The target is an XRE family transcriptional regulator from the PVC group.

Target sequence: MITVKRKVQFTREAHGRRRVAPATTEPKPVEPGRVPRISRLMAVAIRLERMLQTREVSDIHELARLGHVTQPRMSQILALTLLAPDIQEELLFLPRVTAGKSAIHEKMLRPISAEIDWARQREMWRKAVAGR

Starting nanobody, numbered sequentially along its chain: QLQLQESGPGLVKPSETLSLTCTVSGGSIINSDYKWGWIRQPPGKGLEWIGAIYDSGVSVYNPSLENRVTISVDTSKNQFSLKLSSVTAADTAVYYCARWEVKTGPVDHRGQGTLVTVSS

Co-folded model of the target and the binder:
Amino acid sequence: MITVKRKVQFTREAHGRRRVAPATTEPKPVEPGRVPRISRLMAVAIRLERMLQTREVSDIHELARLGHVTQPRMSQILALTLLAPDIQEELLFLPRVTAGKSAIHEKMLRPISAEIDWARQREMWRKAVAGR
Amino acid sequence: QLQLQESGPGLVKPSETLSLTCTVSGGSIINSDYKWGWIRQPPGKGLEWIGAIYDSGVSVYNPSLENRVTISVDTSKNQFSLKLSSVTAADTAVYYCARWEVKTGPVDHRGQGTLVTVSS
Repeated sequence: MITVKRKVQFTREAHGRRRVAPATTEPKPVEPGRVPRISRLMAVAIRLERMLQTREVSDIHELARLGHVTQPRMSQILALTLLAPDIQEELLFLPRVTAGKSAIHEKMLRPISAEIDWARQREMWRKAVAGR
Repeated sequence: QLQLQESGPGLVKPSETLSLTCTVSGGSIINSDYKWGWIRQPPGKGLEWIGAIYDSGVSVYNPSLENRVTISVDTSKNQFSLKLSSVTAADTAVYYCARWEVKTGPVDHRGQGTLVTVSS
């Protein structure tokens, strides 16, 4: 069992506005790696679609502004929500990357998300993952 | 009850813009549980997704077409539309307008389709 503690830091300035970071007083933990870019994009896509469904935002311009992306880019990100739910879940929970690039990237998913049949998507997904 | 009907020219010249309208009856296009859009079937080929739009005006497109396609919604007329620019013979297909349920994914309603031929 690995226990990880993070260093908590305070700036010497204003108390009410500082960010509190965990303090590290123990041996440094094994580096956990980074969340793959595609996993982060999948999470953003789910969030954006939820905001549209709940009418948290009224239109594409407001949504793009809040997300700091262009409208065409937002469309590309939202396309990930066209993937079958099991594929979306696999993307969300891909292993962290400790060296180099993730084997799974957005370009691989674009043709899969364009397939309207989820059974066909799953076949394409299996082949894409196996080839990596 | 819910019906989707395609309308527009059946013949388009190469390099011009293909333009179709889908009229929705028996239900409202203003509904956050659904998105609305277009699929097509070229002769002898399977269905190809073109894109979809939420009632808010946010659209999602097939990456192979994204540079040439625009889908728009007109909630006051209960209609949505497709424009596909710079067409070639490869764009000849039966075009269907359709509705997708946002959470469940599969097309739950589709129009009867309209053939659009791209020809000189």

Nothing here has been measured: every structure and outcome comes from a computational prediction.

## Step 1: Positions 103 and 105

What do Lys103→Gly and Gly105→Ser do in the binder's CDR3 loop?

Result: The pair comes out ahead in the prediction and becomes the parent, the design that further swaps build on. Lys103 lies against target Gln53, with its positive charge near target Arg50. Gly103 removes that likely repulsion, and its backbone hydrogen-bonds to target Glu49. Position 105 only grazes target Trp118 either way. The contacts change more at 103, but the two effects cannot be separated.

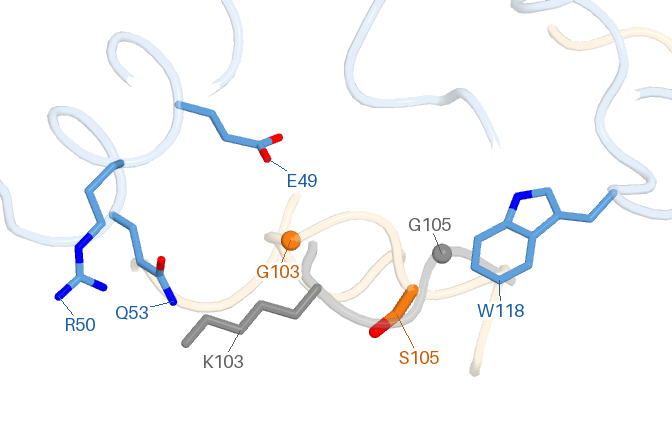
Lys103→Gly and Gly105→Ser, with old side chains in gray, new in orange, and target Glu49, Arg50, Gln53 and Trp118 in blue. Each close-up shows one of several predicted models, with close polar atoms joined by dashes; the description keeps to bonds found in a majority of the models.

## Step 2: Two valines

How does the parent respond to Val58→Ala in CDR2 and Val102→Thr in CDR3?

Result: The predicted effect is negative, so the parent stays. Ala58 still meets target Leu52 and Ile60, and Thr102 still meets target Glu49 and Gln53, but binder Asp33 loses its hydrogen bond to Gln53. Both swaps reduce nonpolar surface, so either could be responsible.

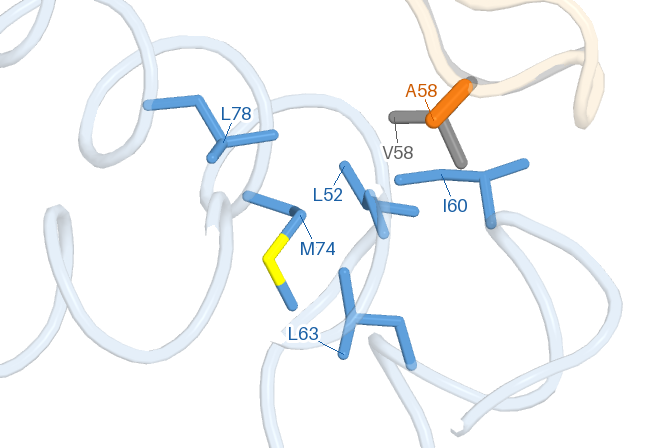
Val58→Ala beside target Leu52, Ile60, Leu63, Met74 and Leu78.

## Step 3: Adding charges

What follows from Ser32→Glu in CDR1 and Tyr61→Arg in CDR2?

Result: This variant is far inferior by the score and is dropped. Glu32 forms a salt bridge with target Arg55 but gives up serine's hydrogen bond to the backbone of target Gln53. Binder Asp33 loses its bond to Gln53 too. Position 61 keeps its backbone bond to target Ser75. The disruption around Gln53 may outweigh the new bridge, though Arg61 could also contribute.

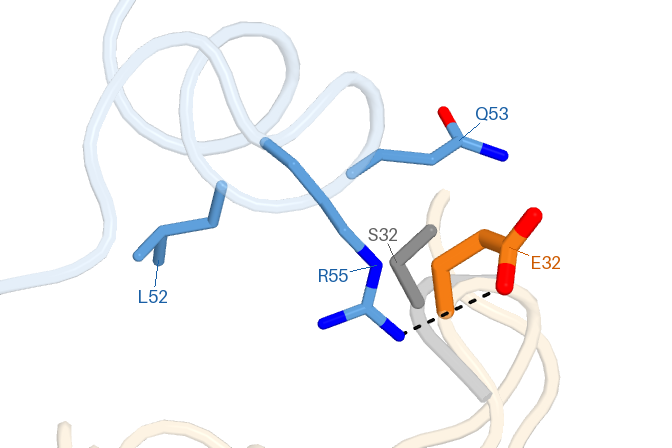
Ser32→Glu with target Leu52, Gln53 and Arg55.

## Step 4: Tryptophan at 60

What does Val60→Trp do in CDR2?

Result: It comes out far behind in the prediction, and valine stays. Val60 rests against target Leu78 and Ala79. Tryptophan also reaches target Leu52 and Ile60, but the binder shifts, and its Ser32 no longer nestles against target Gln53 and Arg55. The ring probably needs more room than the original fit allows.

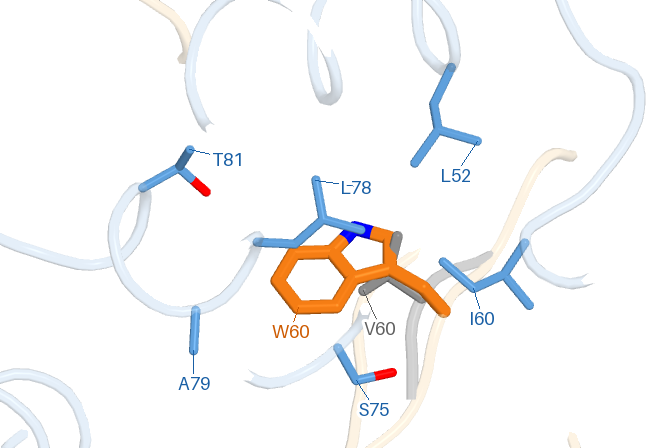
Val60→Trp near target Leu52, Ile60, Leu78 and Ala79, with the old binder laid onto the new pose.

## Step 5: Positions 54 and 105

What happens with Tyr54→Gln in CDR2 and Ser105→Phe in CDR3?

Result: The predicted effect is strongly negative, and neither swap is kept. Tyr54 hydrogen-bonds to target Glu49 and lies against both it and target Leu52, whereas Gln54 finds no lasting partner. Phe105 meets target Ala114, and the binder sits in a different pose. Losing the tyrosine's anchorage, adding bulk at 105, or both could cause the move.

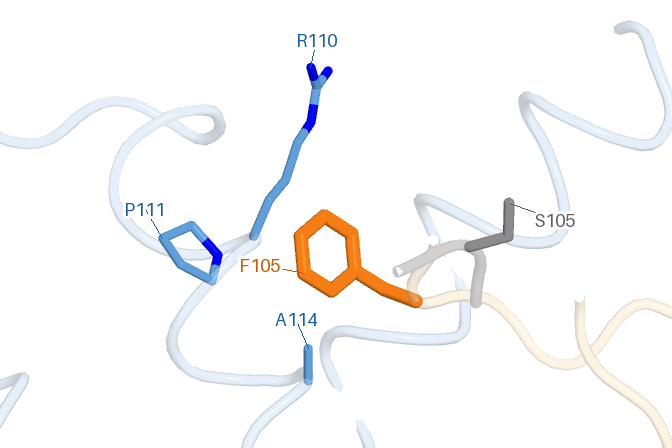
Ser105→Phe near target Arg110, Pro111 and Ala114, with the old binder laid onto the new pose.

## Step 6: Positions 55 and 104

How do Asp55→Tyr in CDR2 and Thr104→Asn in CDR3 fare?

Result: The pair is far inferior by the score, leaving the parent in place. Tyr55 touches target Arg55 but cannot replace aspartate's salt bridge to it. Position 104 stays peripheral, brushing target Thr81 and Trp118 before, and Pro85 and Trp118 after. The lost charge pairing is a plausible cause, although it is not tested alone.

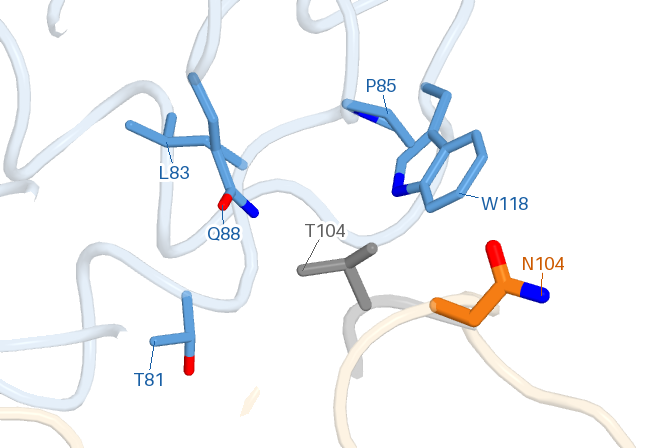
Thr104→Asn with target Thr81, Pro85 and Trp118.

## Step 7: Methionine at 105

What does Ser105→Met do by itself?

Result: It comes out behind in the prediction, so serine remains. Both side chains only skim target Trp118. Elsewhere, binder Ser59 gains a backbone bond to target Ser75 and binder Thr104 meets target Pro85, while binder Asp33 loses its bond to target Gln53. These mixed changes give no clear explanation, though a small residue may suit 105 better.

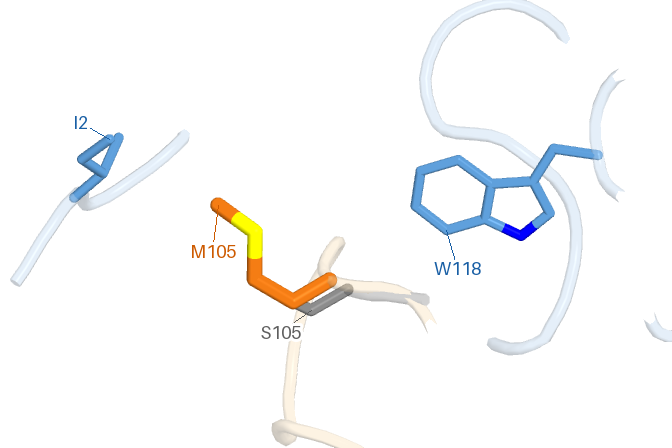
Ser105→Met with target Ile2 and Trp118.

## Step 8: Glutamate at 55

Does lengthening the acid with Asp55→Glu matter?

Result: The variant is about level by the score, and the parent keeps aspartate. Either acid forms the salt bridge with target Arg55, and binder Ser59 adds a backbone bond to target Ser75. Read alongside step 6, this suggests that charge matters more here than exact length.

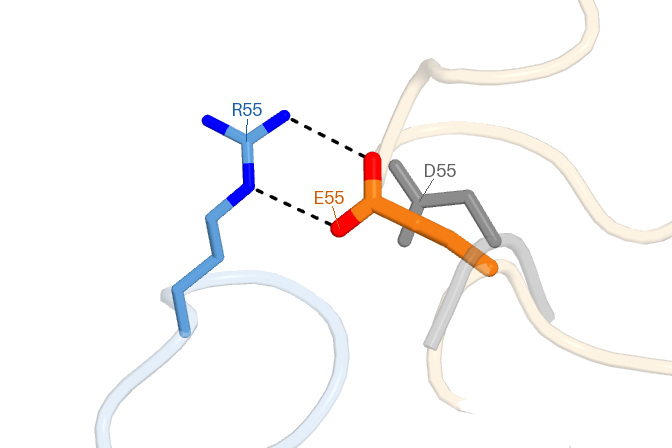
Asp55→Glu opposite target Arg55.

## Step 9: Leucine at 100

What is the effect of Trp100→Leu in CDR3?

Result: The variant is superior by the score and becomes the parent. Trp100 has no stable contact with the target, and Leu100 only brushes target Leu82. The gains appear elsewhere, as hydrogen bonds from binder Lys35 to target Thr81, from binder Glu66 to target Gln76, and between the backbones of binder Trp49 and target Ala114. The smaller side chain may let the surrounding surfaces settle together.

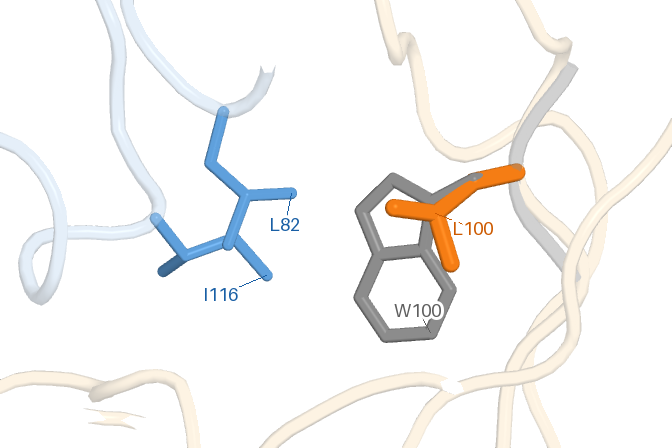
Trp100→Leu near target Leu82 and Ile116.

## Step 10: Positions 31 and 58

What comes of pairing Asn31→Ser in CDR1 with Val58→Ala?

Result: The predicted effect is negative, and both swaps are set aside. Position 31 hardly reaches target Arg55 in either form. Ala58 still contacts target Leu52 and Ile60, but binder Ser32 and Asp33 lose their hydrogen bonds to target Gln53. Alanine at 58 now trails with two different partners, which casts suspicion on it without isolating it.

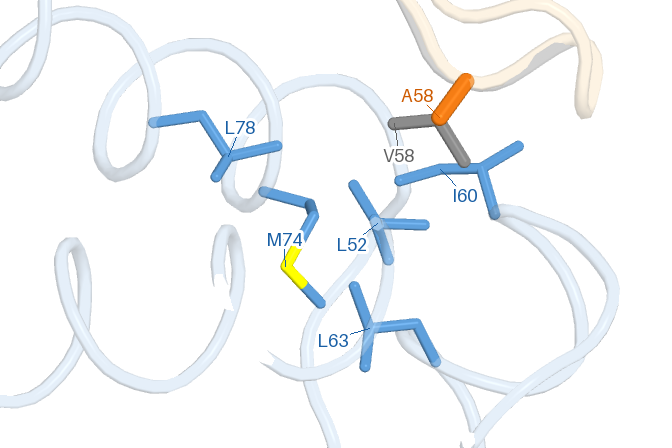
Val58→Ala among target Leu52, Ile60, Leu63, Met74 and Leu78.

## Step 11: Tyrosine at 106

How does Pro106→Tyr in CDR3 compare with the parent?

Result: It comes out ahead in the prediction and is carried forward. Both residues lean on target Trp118, but tyrosine offers a broader, aromatic face that may suit the indole ring better. Replacing proline could also let the loop adjust. Elsewhere, binder Val58 now reaches target Leu63, while binder Thr104 loses contact with target Pro85.

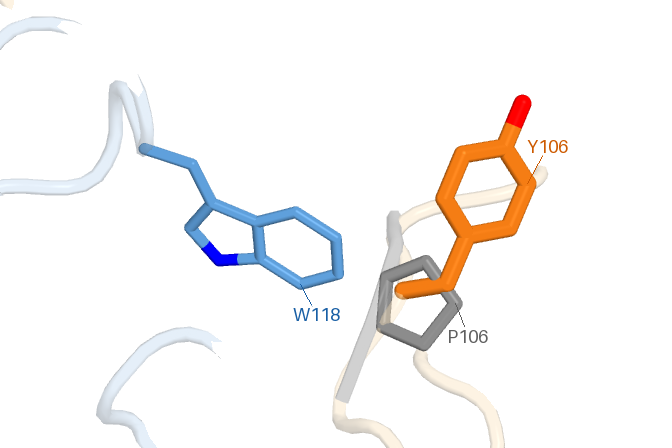
Pro106→Tyr beside target Trp118.

## Step 12: Phenylalanine at 35

What does Lys35→Phe do in CDR1?

Result: It is inferior by the score, so lysine stays. Lys35 makes a salt bridge with target Glu49 and a hydrogen bond to target Thr81. Phenylalanine trades these for nonpolar contact with target Leu82, which apparently does not make up for leaving those polar groups without their partner.

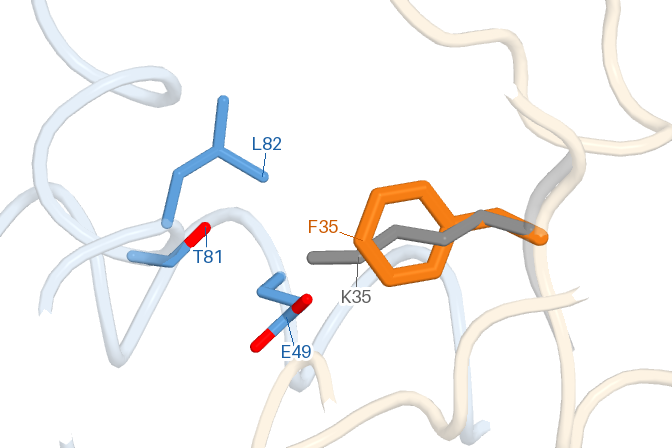
Lys35→Phe with target Glu49, Thr81 and Leu82.

## Step 13: Lysine at 102

What happens when Val102→Lys brings a positive charge near target Glu49?

Result: The predicted effect is strongly negative, and the parent stands. Like valine, lysine lies against target Glu49 and Gln53, yet no salt bridge forms. Binder Ser32 and Asp33 lose their hydrogen bonds to Gln53. The longer, charged chain may disturb that cluster while gaining nothing from the nearby acid.

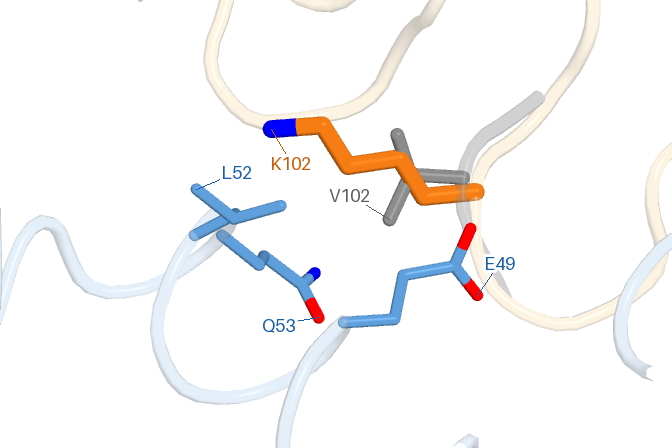
Val102→Lys with target Glu49, Leu52 and Gln53.

## Step 14: Positions 58 and 102

How do Val58→Gly and Val102→Thr fare together?

Result: They come out far behind in the prediction, and both valines stay. Val58 touches target Leu52, Ile60 and Leu63, whereas glycine scarcely reaches Ile60. Thr102 keeps valine's neighbors, but binder Gly103 loses its backbone bond to target Glu49. The drop is larger than with alanine in step 2, consistent with a need to cover this hydrophobic patch, although the parents differ.

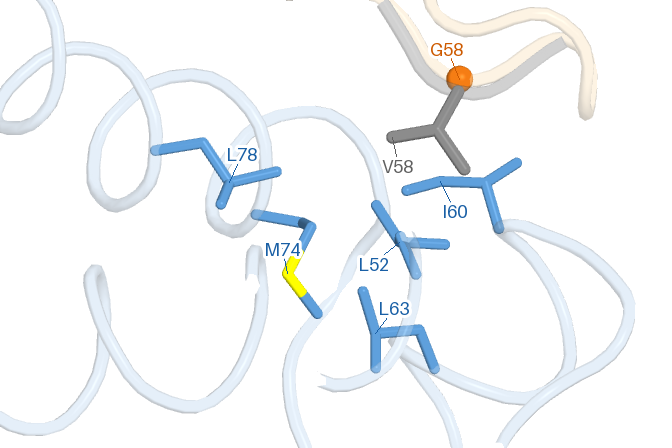
Val58→Gly facing target Leu52, Ile60, Leu63, Met74 and Leu78.

## Step 15: Asparagine at 33

Does removing a CDR1 charge with Asp33→Asn matter?

Result: The predicted effect is about neutral, and the parent is retained. Both side chains hydrogen-bond to target Gln53. That partner is uncharged, which may be why an amide serves about as well as an acid.

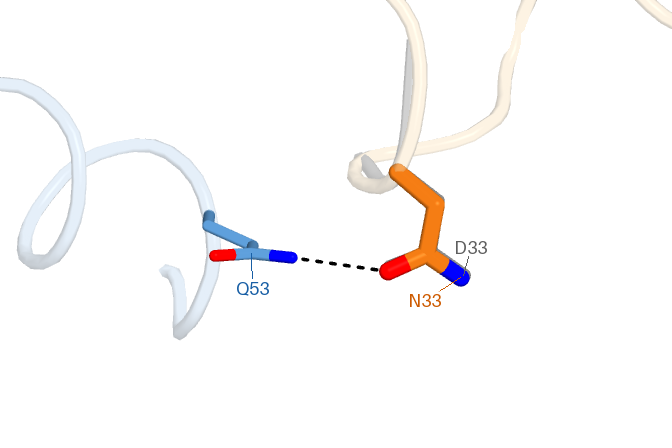
Asp33→Asn beside target Gln53.

## The best design

The design from step 11 is the best overall and is far superior to the start by the score. It carries Trp100→Leu, Lys103→Gly, Gly105→Ser and Pro106→Tyr, all in CDR3, and its interface is predicted with confidence.

Final sequence: QLQLQESGPGLVKPSETLSLTCTVSGGSIINSDYKWGWIRQPPGKGLEWIGAIYDSGVSVYNPSLENRVTISVDTSKNQFSLKLSSVTAADTAVYYCARLEVGTSYVDHRGQGTLVTVSS

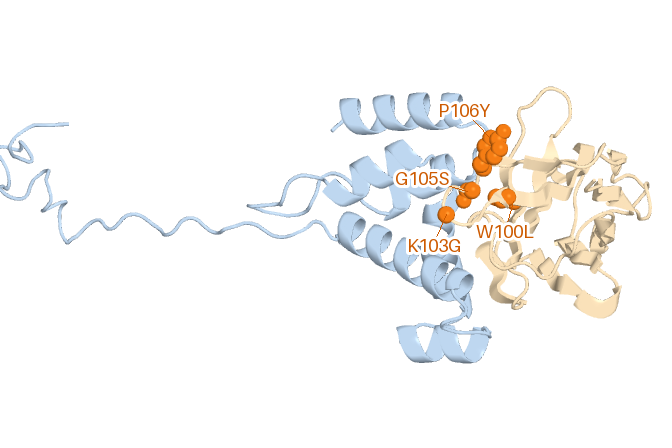
The whole final complex, with the target pale blue, the binder pale orange and side chains that differ from the start as orange spheres.

## What this target wants

Around target Glu49, Gln53 and Arg55, the predictions favor matched polar partners on the binder: Lys35 and Tyr54 for Glu49, Ser32 and either Asp33 or Asn33 for Gln53, and an acid at 55 for Arg55. Compact Val102 and Gly103 fit alongside. The preferences at 32, 54 and 103, like the need for charge at 55, rest on paired swaps.

For the target's hydrophobic patch of Leu52, Ile60, Leu63, Leu78 and Ala79, they favor medium-sized nonpolar side chains, here binder Val58 and Val60. In CDR3 they prefer leucine to tryptophan at 100, tyrosine at 106 against target Trp118, and serine at 105, which in the final model hydrogen-bonds to the backbone of target Thr81. Binder framework residues Ile39, Leu47 and Trp49 cover target Ile116, though no swap tests them.

The predictions argue against bulk at 60 or 105, lysine at 102, phenylalanine at 35 and probably a smaller side chain at 58. They also suggest avoiding swaps that gain a contact at the cost of the hydrogen bonds to target Gln53.